Nanobody design against a Dermabacter DUF2087 protein

The target is a DUF2087 domain-containing protein from Dermabacter: MTATAHARNTDPHTSHEAAATVKVTRNRLALLTFIKTSMPRQFTDKQLVAAYTKAQGRPGVPEQAESGIRTRRKELADANLLHNIGTVRNGRRPEQLWEVAA

The starting nanobody, numbered sequentially along its chain, is: EVQLVESGGGLVQPGGSLRLSCAASDYSISFDIMGWYRQAPGKGREFVAAIDSGGNTLYADSVKGRFTISRDNSKNTVYLQMNSLRAEDTAVYYCAAESLDDPDKDYWGQGTQVTVSS

The two are predicted to dock like this:
């Protein structure tokens, strides 16, 4: 039996763009879940990147480049799923401190 | 082969509501992520909302507070409750899903038209 998931057959460019969008959505959800389950309550991007990079390849933790992790974290913050709660000094530069929004 | 079938689109006045449904026709596949995307004329397809099997949700900023995604895992069905509809919500709405068995393969429906017009 053949069951077909159909894209709009008159717009082939949309199917390629849609596939890329779905992958970004998957990675954003995976990062949110990772933050909720595997990060301390408060964390910096440096801590998040380090922890995620160490864990990727596990089920539910798809590989993401460091720049992708930072971009997905920014997107989550822009969507008000993460809150900036101040800074922490870790060397010469302050780092932004994040937590999951209530 | 899996078929995603959207329903619930239509014509509605500004401020009105619609509920979209998307069901998989083949119960032998379990999707980890299901979601809704939309495409207005002359624009690229954009993310609207997504939900994973654990109930975690994401929303586009433009729909947050107005749209609610939910799913019935026992039926491989995802819903989009759309409230306080605006003219800019006019688009073809597509259901999409990913399976753990093949994470590089996306499944898409044919789309359902939503038109918000007075």
């Amino acid at each position: 039996m053949t069951a077909t998931a159909h894209a709009r057959n008159t717009d082939p460019h949309t199917s390629h763009e849609a596939a890329a969008t779905v992958k970004v959505t998957r990675n954003r959800l995976a990062l949110l879940t990772f933050i909720k389950t595997s990060m301390p309550r408060q964390f910096t991007d440096k801590q998040l990147v380090a922890a995620y990079t160490k864990a990727q390849g596990r089920p539910g933790v798809p590989e993401q480049a460091e720049s992708g992790i930072r971009t997905r974290r920014k997107e989550l913050a822009d969507a008000n799923l993460l809150h900036n709660i101040g800074t922490v000094r870790n060397g010469r530069r302050p780092e932004q401190l994040w937590e999951v929004a209530a | 082969e899996v078929q995603l079938v959207e329903s619930g689109g239509g014509l509605v006045q500004p401020g009105g509501s619609l509920r979209l449904s998307c069901a998989a026709s083949d119960y032998s596949i379990s999707f980890d992520i299901m979601g809704w995307y939309r495409q207005a004329p002359g624009k690229g397809r954009e993310f609207v909302a997504a939900i994973d099997s654990g109930g975690n949700t994401l929303y586009a900023d433009s729909v947050k507070g107005r749209f609610t995604i939910s799913r019935d895992n026992s039926k491989n069905t995802v819903y989009l409750q759309m409230n306080s509809l605006r003219a800019e919500d006019t688009a073809v709405y597509y259901c999409a899903a990913e399976s753990l068995d093949d994470p590089d393969k996306d499944y898409w429906g044919q789309g359902t038209q939503v038109t918000v017009s007075s």

All structures and binding effects described here are computed, and none has been measured.

Is it true that the binder substitutions T57D and Y107Q would leave binding unaffected? Prediction: no, binding drops. The pair adds a negative charge to CDR2 and removes an aromatic ring from CDR3. Neither the starting design nor the variant can be placed reliably on the target, so there are no contacts to explain the drop. The starting design remains the incumbent, the best design so far.

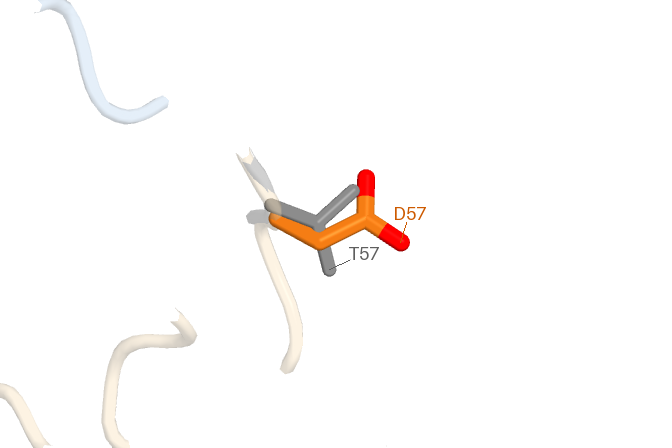
T57D, with the old binder overlaid on the new pose and no target residue near enough to draw; close-ups show old side chains in gray, new ones in orange and target residues in blue. Throughout, dashed lines are the polar contacts of just the one model drawn; some don't hold up in repeat predictions, and the text doesn't count them.

So if I introduce D104W into the binder's CDR3, does binding go down? Prediction: yes, it falls. A large aromatic side chain replaces a small acidic one, but the nanobody's position stays uncertain and the cause is unclear. The substitution is discarded.

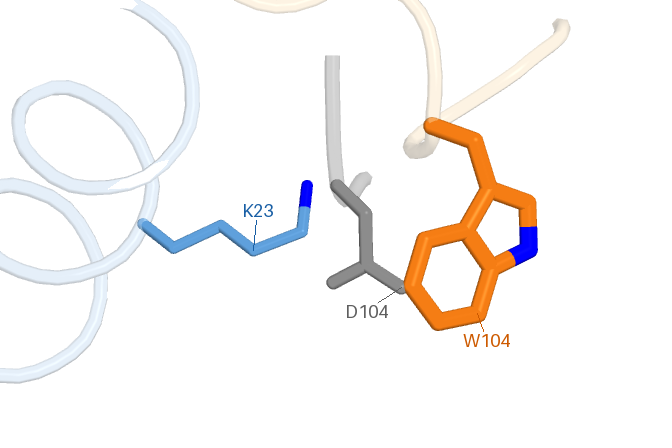
D104W near target K23, with the old binder overlaid on the new pose.

What is the verdict on L58I in the binder's CDR2: tighter, looser or the same? Prediction: looser. Isoleucine is as hydrophobic as leucine but branches closer to the backbone. With no dependable model of either complex, that difference cannot be tied to a contact, and the incumbent stands.

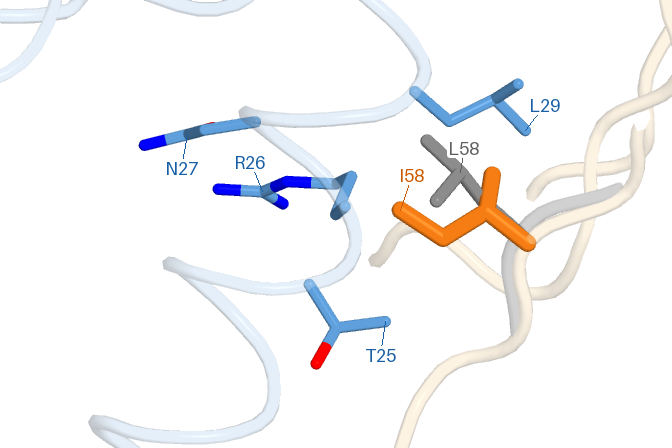
L58I near target T25, R26, N27 and L29, with the old binder overlaid on the new pose.

True or false: P103L in CDR3 makes the nanobody a weaker binder? Prediction: true, it becomes weaker. Replacing proline generally gives a loop more freedom, although the placement is too doubtful to show whether that matters here. The binder keeps P103.

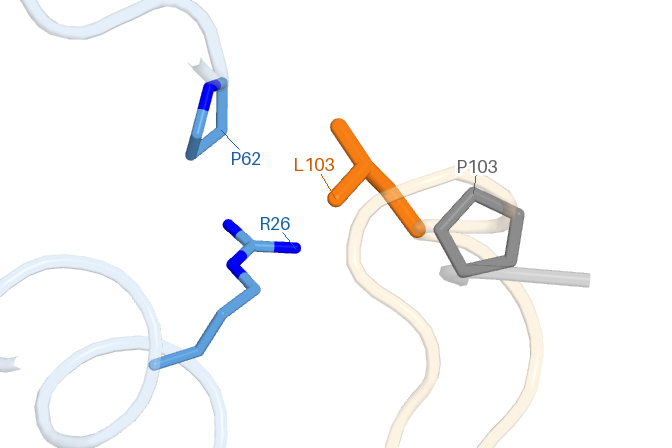
P103L with target R26 and P62.

Would the binder substitution L58P leave binding as it is? Prediction: no, binding declines. Proline restricts the CDR2 backbone and removes a hydrogen-bond donor, but again no trustworthy interface is available to interpret. The starting design is still the incumbent.

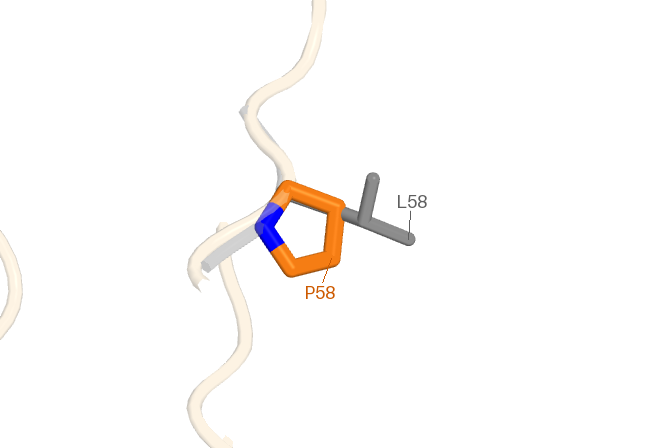
L58P, with the old binder overlaid on the new pose and no target residue within drawing range.

If I put D106V into the binder's CDR3, does binding go down? Prediction: no, it goes up. The nanobody now takes a credible position, with V106 resting against A19 and V22 on a target helix. Both are nonpolar, so they probably suit valine better than aspartate, which must give up water to sit there and gains no charged partner from them. This variant becomes the incumbent.

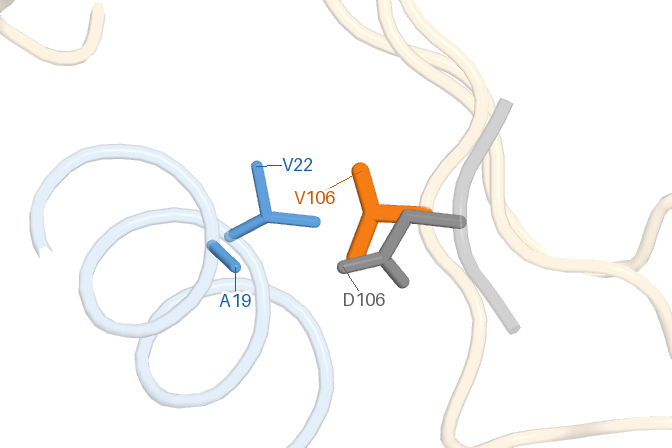
D106V with target A19 and V22.

Do the binder substitutions D52G and P103L together give tighter, looser or the same binding? Prediction: much looser. In the incumbent, D52 in CDR2 lies against target L29 and hydrogen-bonds to target T33, while the backbone of P103 hydrogen-bonds to target R26. Glycine has no side chain to do the first job, and leucine may reshape the loop that does the second. The variant has no reliable placement and is dropped, with the blame undivided between its substitutions.

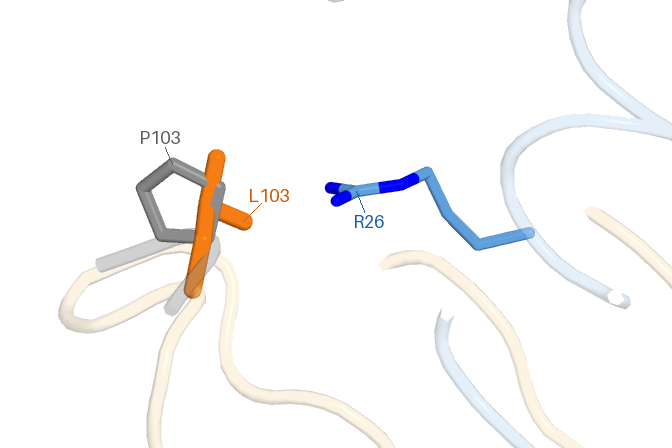
P103L with target R26.

True or false: L58I with E98K weakens the binder? Prediction: true, by a wide margin. The incumbent's L58 contacts target R28 and L29, and its E98, in CDR3, contacts target V22 and forms a salt bridge with target R26. Lysine would put a positive charge beside that arginine, a plausible reason why the model no longer settles on an interface. However, L58I was unfavorable alone in the starting design and may contribute. Neither is kept.

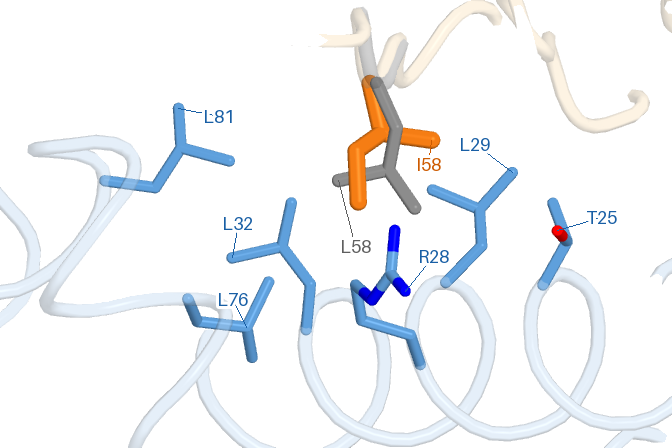
L58I near target R28, L29 and L32, with the variant overlaid on the earlier pose.

Is it true that N56D and L58F in the binder's CDR2 would make no difference? Prediction: no, binding drops sharply. The incumbent's N56 hydrogen-bonds to target T33 and K36. Aspartate could in principle pair with the lysine, but it lacks asparagine's ability to donate a hydrogen bond, and phenylalanine may be too bulky for the site beside target R28 and L29. Either could explain why the pose becomes uncertain, and the incumbent is unchanged.

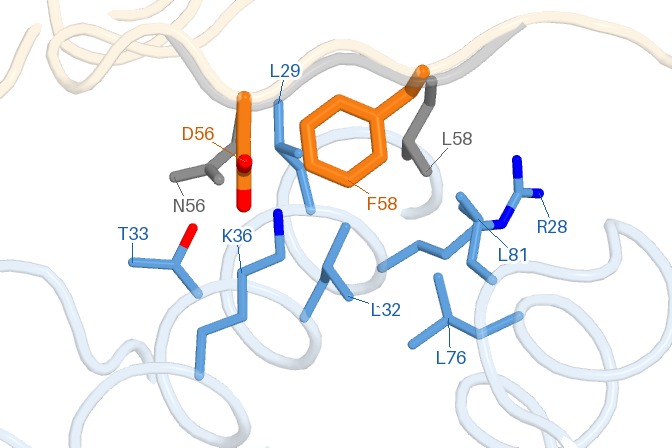
L58F and N56D near target R28, L29, T33 and K36, with the variant overlaid on the earlier pose.

So if I introduce N56L and E98A into the binder, does binding go down? Prediction: yes, steeply. Leucine cannot make the side-chain hydrogen bonds to target T33 and K36. Alanine gives up the salt bridge to target R26 and offers little surface to target V22. No convincing arrangement of the complex remains, and the pair is rejected without revealing which loss matters more.

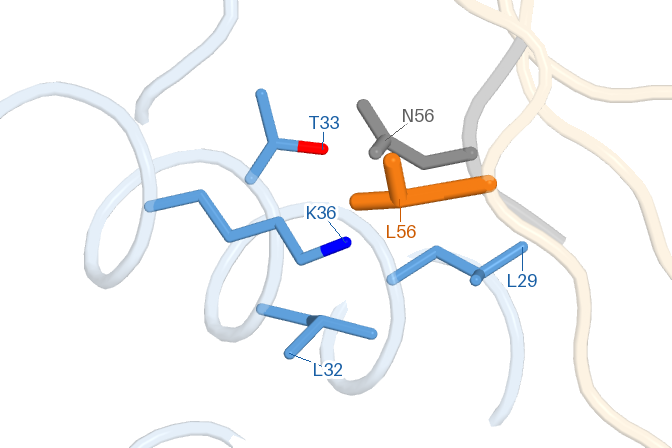
N56L with target L29, L32, T33 and K36.

What is the verdict on the binder substitution D52Y: tighter, looser or the same? Prediction: far looser. The incumbent's short aspartate fits against target L29 while hydrogen-bonding to target T33, whereas the tyrosine variant cannot be positioned with confidence. Tyrosine can form hydrogen bonds too, but its hydroxyl sits beyond a large ring, which suggests a problem of size and reach. D52 stays.

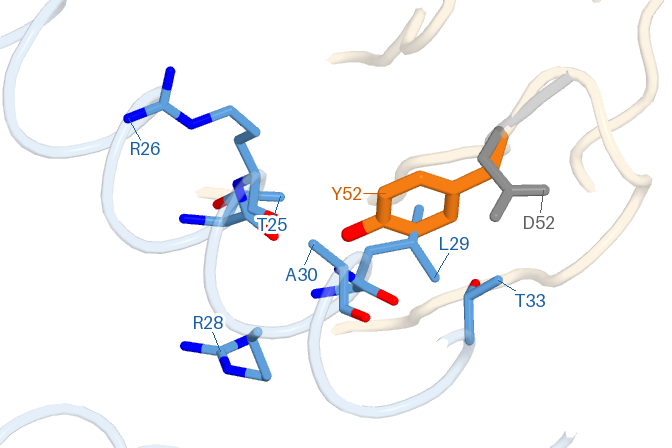
D52Y near target R26, L29 and T33, with the variant overlaid on the earlier pose.

True or false: I33Y with V106A makes the nanobody a weaker binder? Prediction: false, it becomes stronger. In CDR1, I33 touched target R26 and L29. The binder's Y33 keeps those contacts, extends to target V22 and T25, and hydrogen-bonds to T25. A ring tipped with a hydroxyl seems well matched to this partly nonpolar, partly polar helix face. The smaller A106 holds on to target V22 but no longer reaches A19.

The pose also shifts. Binder Y37 gains a hydrogen bond to target T25, and binder D61 meets target A79. Binder N56 now rests on target T33 but loses its hydrogen bonds to T33 and K36, and binder D52 leaves target L29. The gain belongs to the pair, since neither substitution is tried alone, and both pass into the new incumbent.

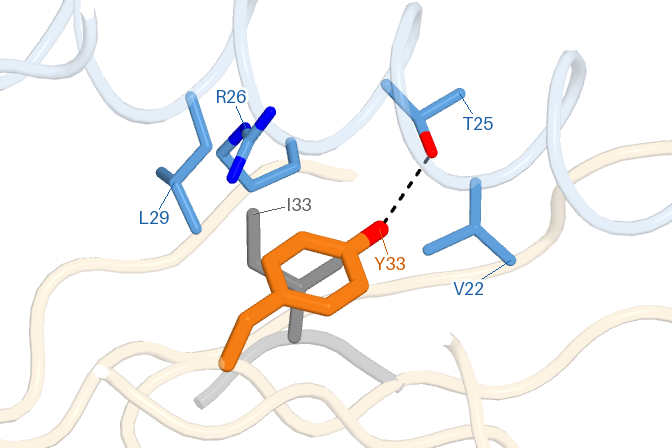
I33Y with target V22, T25, R26 and L29.

Would binding be unaffected by I51F and A106D in the binder? Prediction: no, it falls a long way, and the pose becomes unreliable. I51 in CDR2 only grazes target L29, so a bulkier residue there might disturb the nanobody's own packing. A106D returns a charge to the spot beside target V22. That fits the earlier benefit of removing aspartate here, though I51F may share responsibility. Both are discarded.

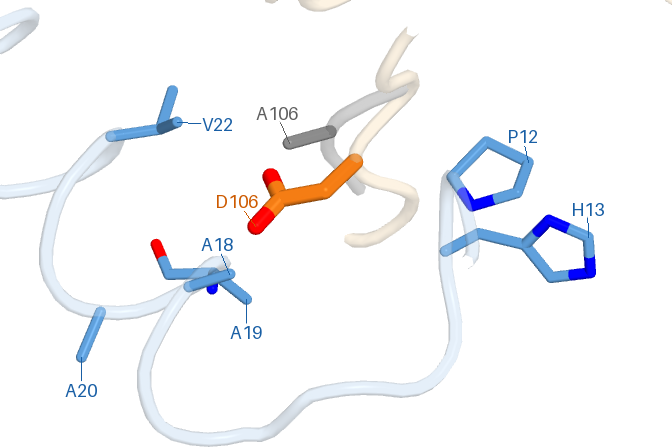
A106D near target A18, A19 and V22, with the variant overlaid on the earlier pose.

If I make the binder substitution E98M, does binding go down? Prediction: no, it rises. In the current incumbent, E98 lies against target R26 and forms a salt bridge with it. Methionine gives up the charge pairing but spans target V22, K23 and R26. Elsewhere, binder L100 gains contact with target P59, and binder A106 with target A19. Lysine and arginine have long hydrocarbon stems, and covering those along with the valine appears to be worth more than the salt bridge. M98 joins the incumbent.

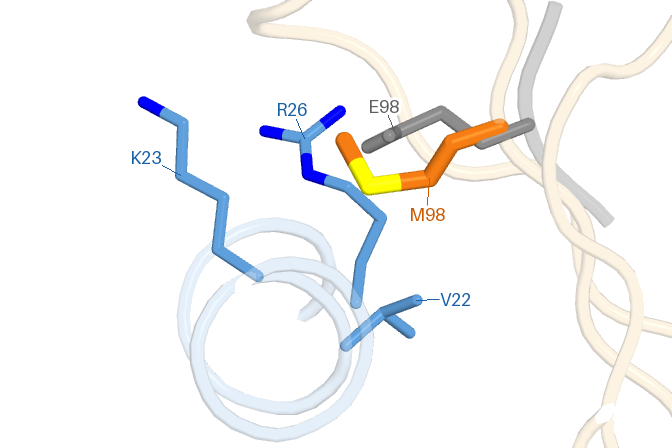
E98M with target V22, K23 and R26.

Is the binder tighter, looser or the same with D52E? Prediction: looser. The longer glutamate keeps the hydrogen bond to target T33 and adds packing against target L29 and T33. The pose moves, bringing a salt bridge from binder D32 to target R26 and a hydrogen bond from binder R45 to target H13. These added contacts do not explain the decline. Perhaps the extra length displaces the nanobody from a better fit, which would agree with the result for tyrosine. The incumbent keeps D52.

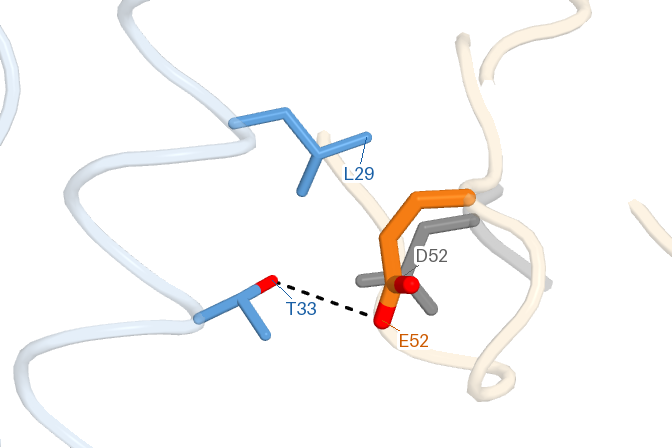
D52E with target L29 and T33.

True or false: L58Q weakens the binder? Prediction: true, and greatly. Leucine contacts both R28 and L29 of the target, while glutamine retains only R28. A salt bridge appears between binder D32 and target R26 but does not make up the difference. The polar amide is probably a poor partner for target L29. Since isoleucine also did worse, as did a pair containing phenylalanine, leucine's shape seems to matter along with its hydrophobicity. L58 is retained.

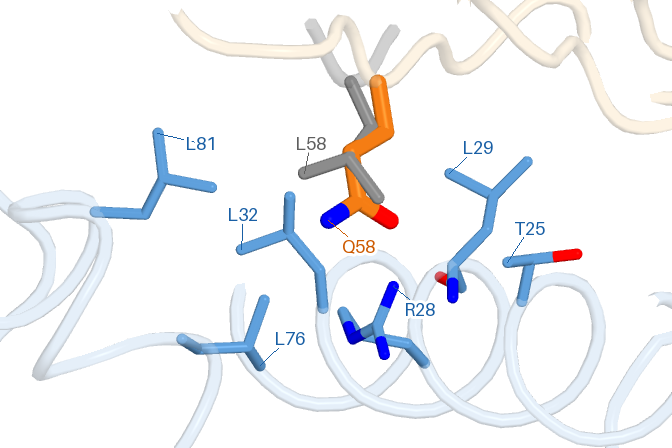
L58Q with target R28, L29 and L32 among its neighbors.

Is it true that M98A and L100M in the binder's CDR3 would leave binding unaffected? Prediction: no, binding drops heavily. Alanine keeps contact with target R26 but loses V22 and K23. Binder M100 gives up leucine's contact with target P59 and merely brushes target R26, R58, G60 and P62 as the pose shifts. Both positions seem to lose snug nonpolar packing, though their effects cannot be separated. The incumbent stands.

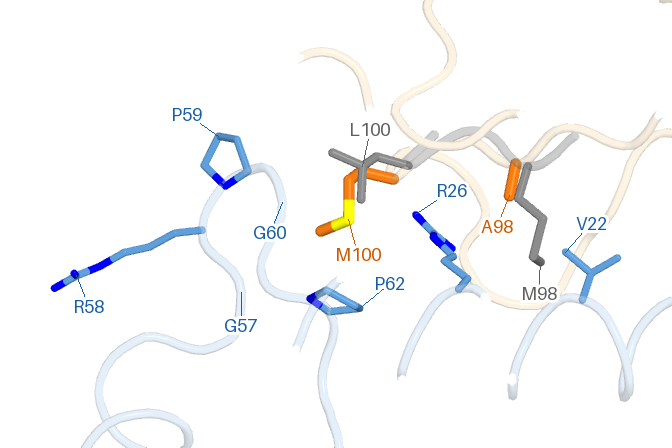
M98A and L100M with target V22, R26 and the loop from G57 to P62.

The best design overall carries I33Y, E98M and D106A, the last reached by way of valine. It is predicted to bind far better than the starting nanobody, with moderate confidence in its modelled interface.

Its sequence is: EVQLVESGGGLVQPGGSLRLSCAASDYSISFDYMGWYRQAPGKGREFVAAIDSGGNTLYADSVKGRFTISRDNSKNTVYLQMNSLRAEDTAVYYCAAMSLDDPDKAYWGQGTQVTVSS

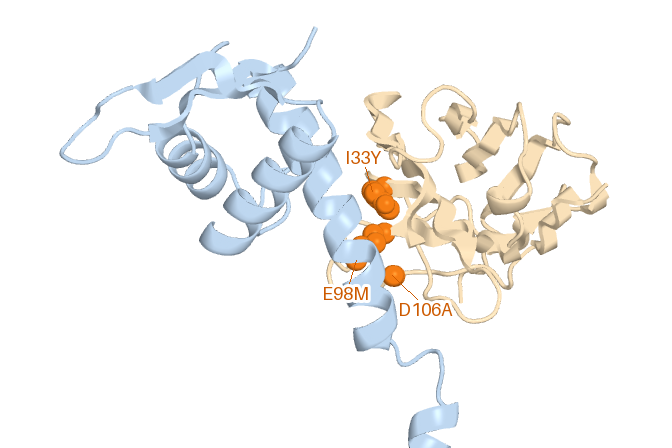
The final complex, with the target in pale blue, the binder in pale orange and the side chains that differ from the start as orange spheres.

What the predictions favor against this target is mainly nonpolar coverage of the helical surface around its A19, V22, T25, R26 and L29, with a few well-placed polar groups. Target V22 is central, surrounded by binder Y33, Y37, A96, M98, A106 and W108. The framework takes a real share: Y37 joins Y33 in hydrogen-bonding to target T25, F47 lies against T25, and W108 also covers target A18 and T21. At the margins, binder N56 rests on target T33, L100 meets target P59, D104 pairs with target K23, and K64 hydrogen-bonds to the backbone of target A79.

The models prefer a long nonpolar side chain at binder position 98, a small nonpolar one at 106, leucine at 58 and the short aspartate at 52. They also support tyrosine at 33, tested only together with A106. They argue against a negative charge at 106, a polar or differently shaped residue at 58, and anything longer than aspartate at 52, while paired substitutions cast doubt on alanine or lysine at 98. Although the target presents several lysines and arginines here, an extra salt bridge is no guarantee of better predicted binding.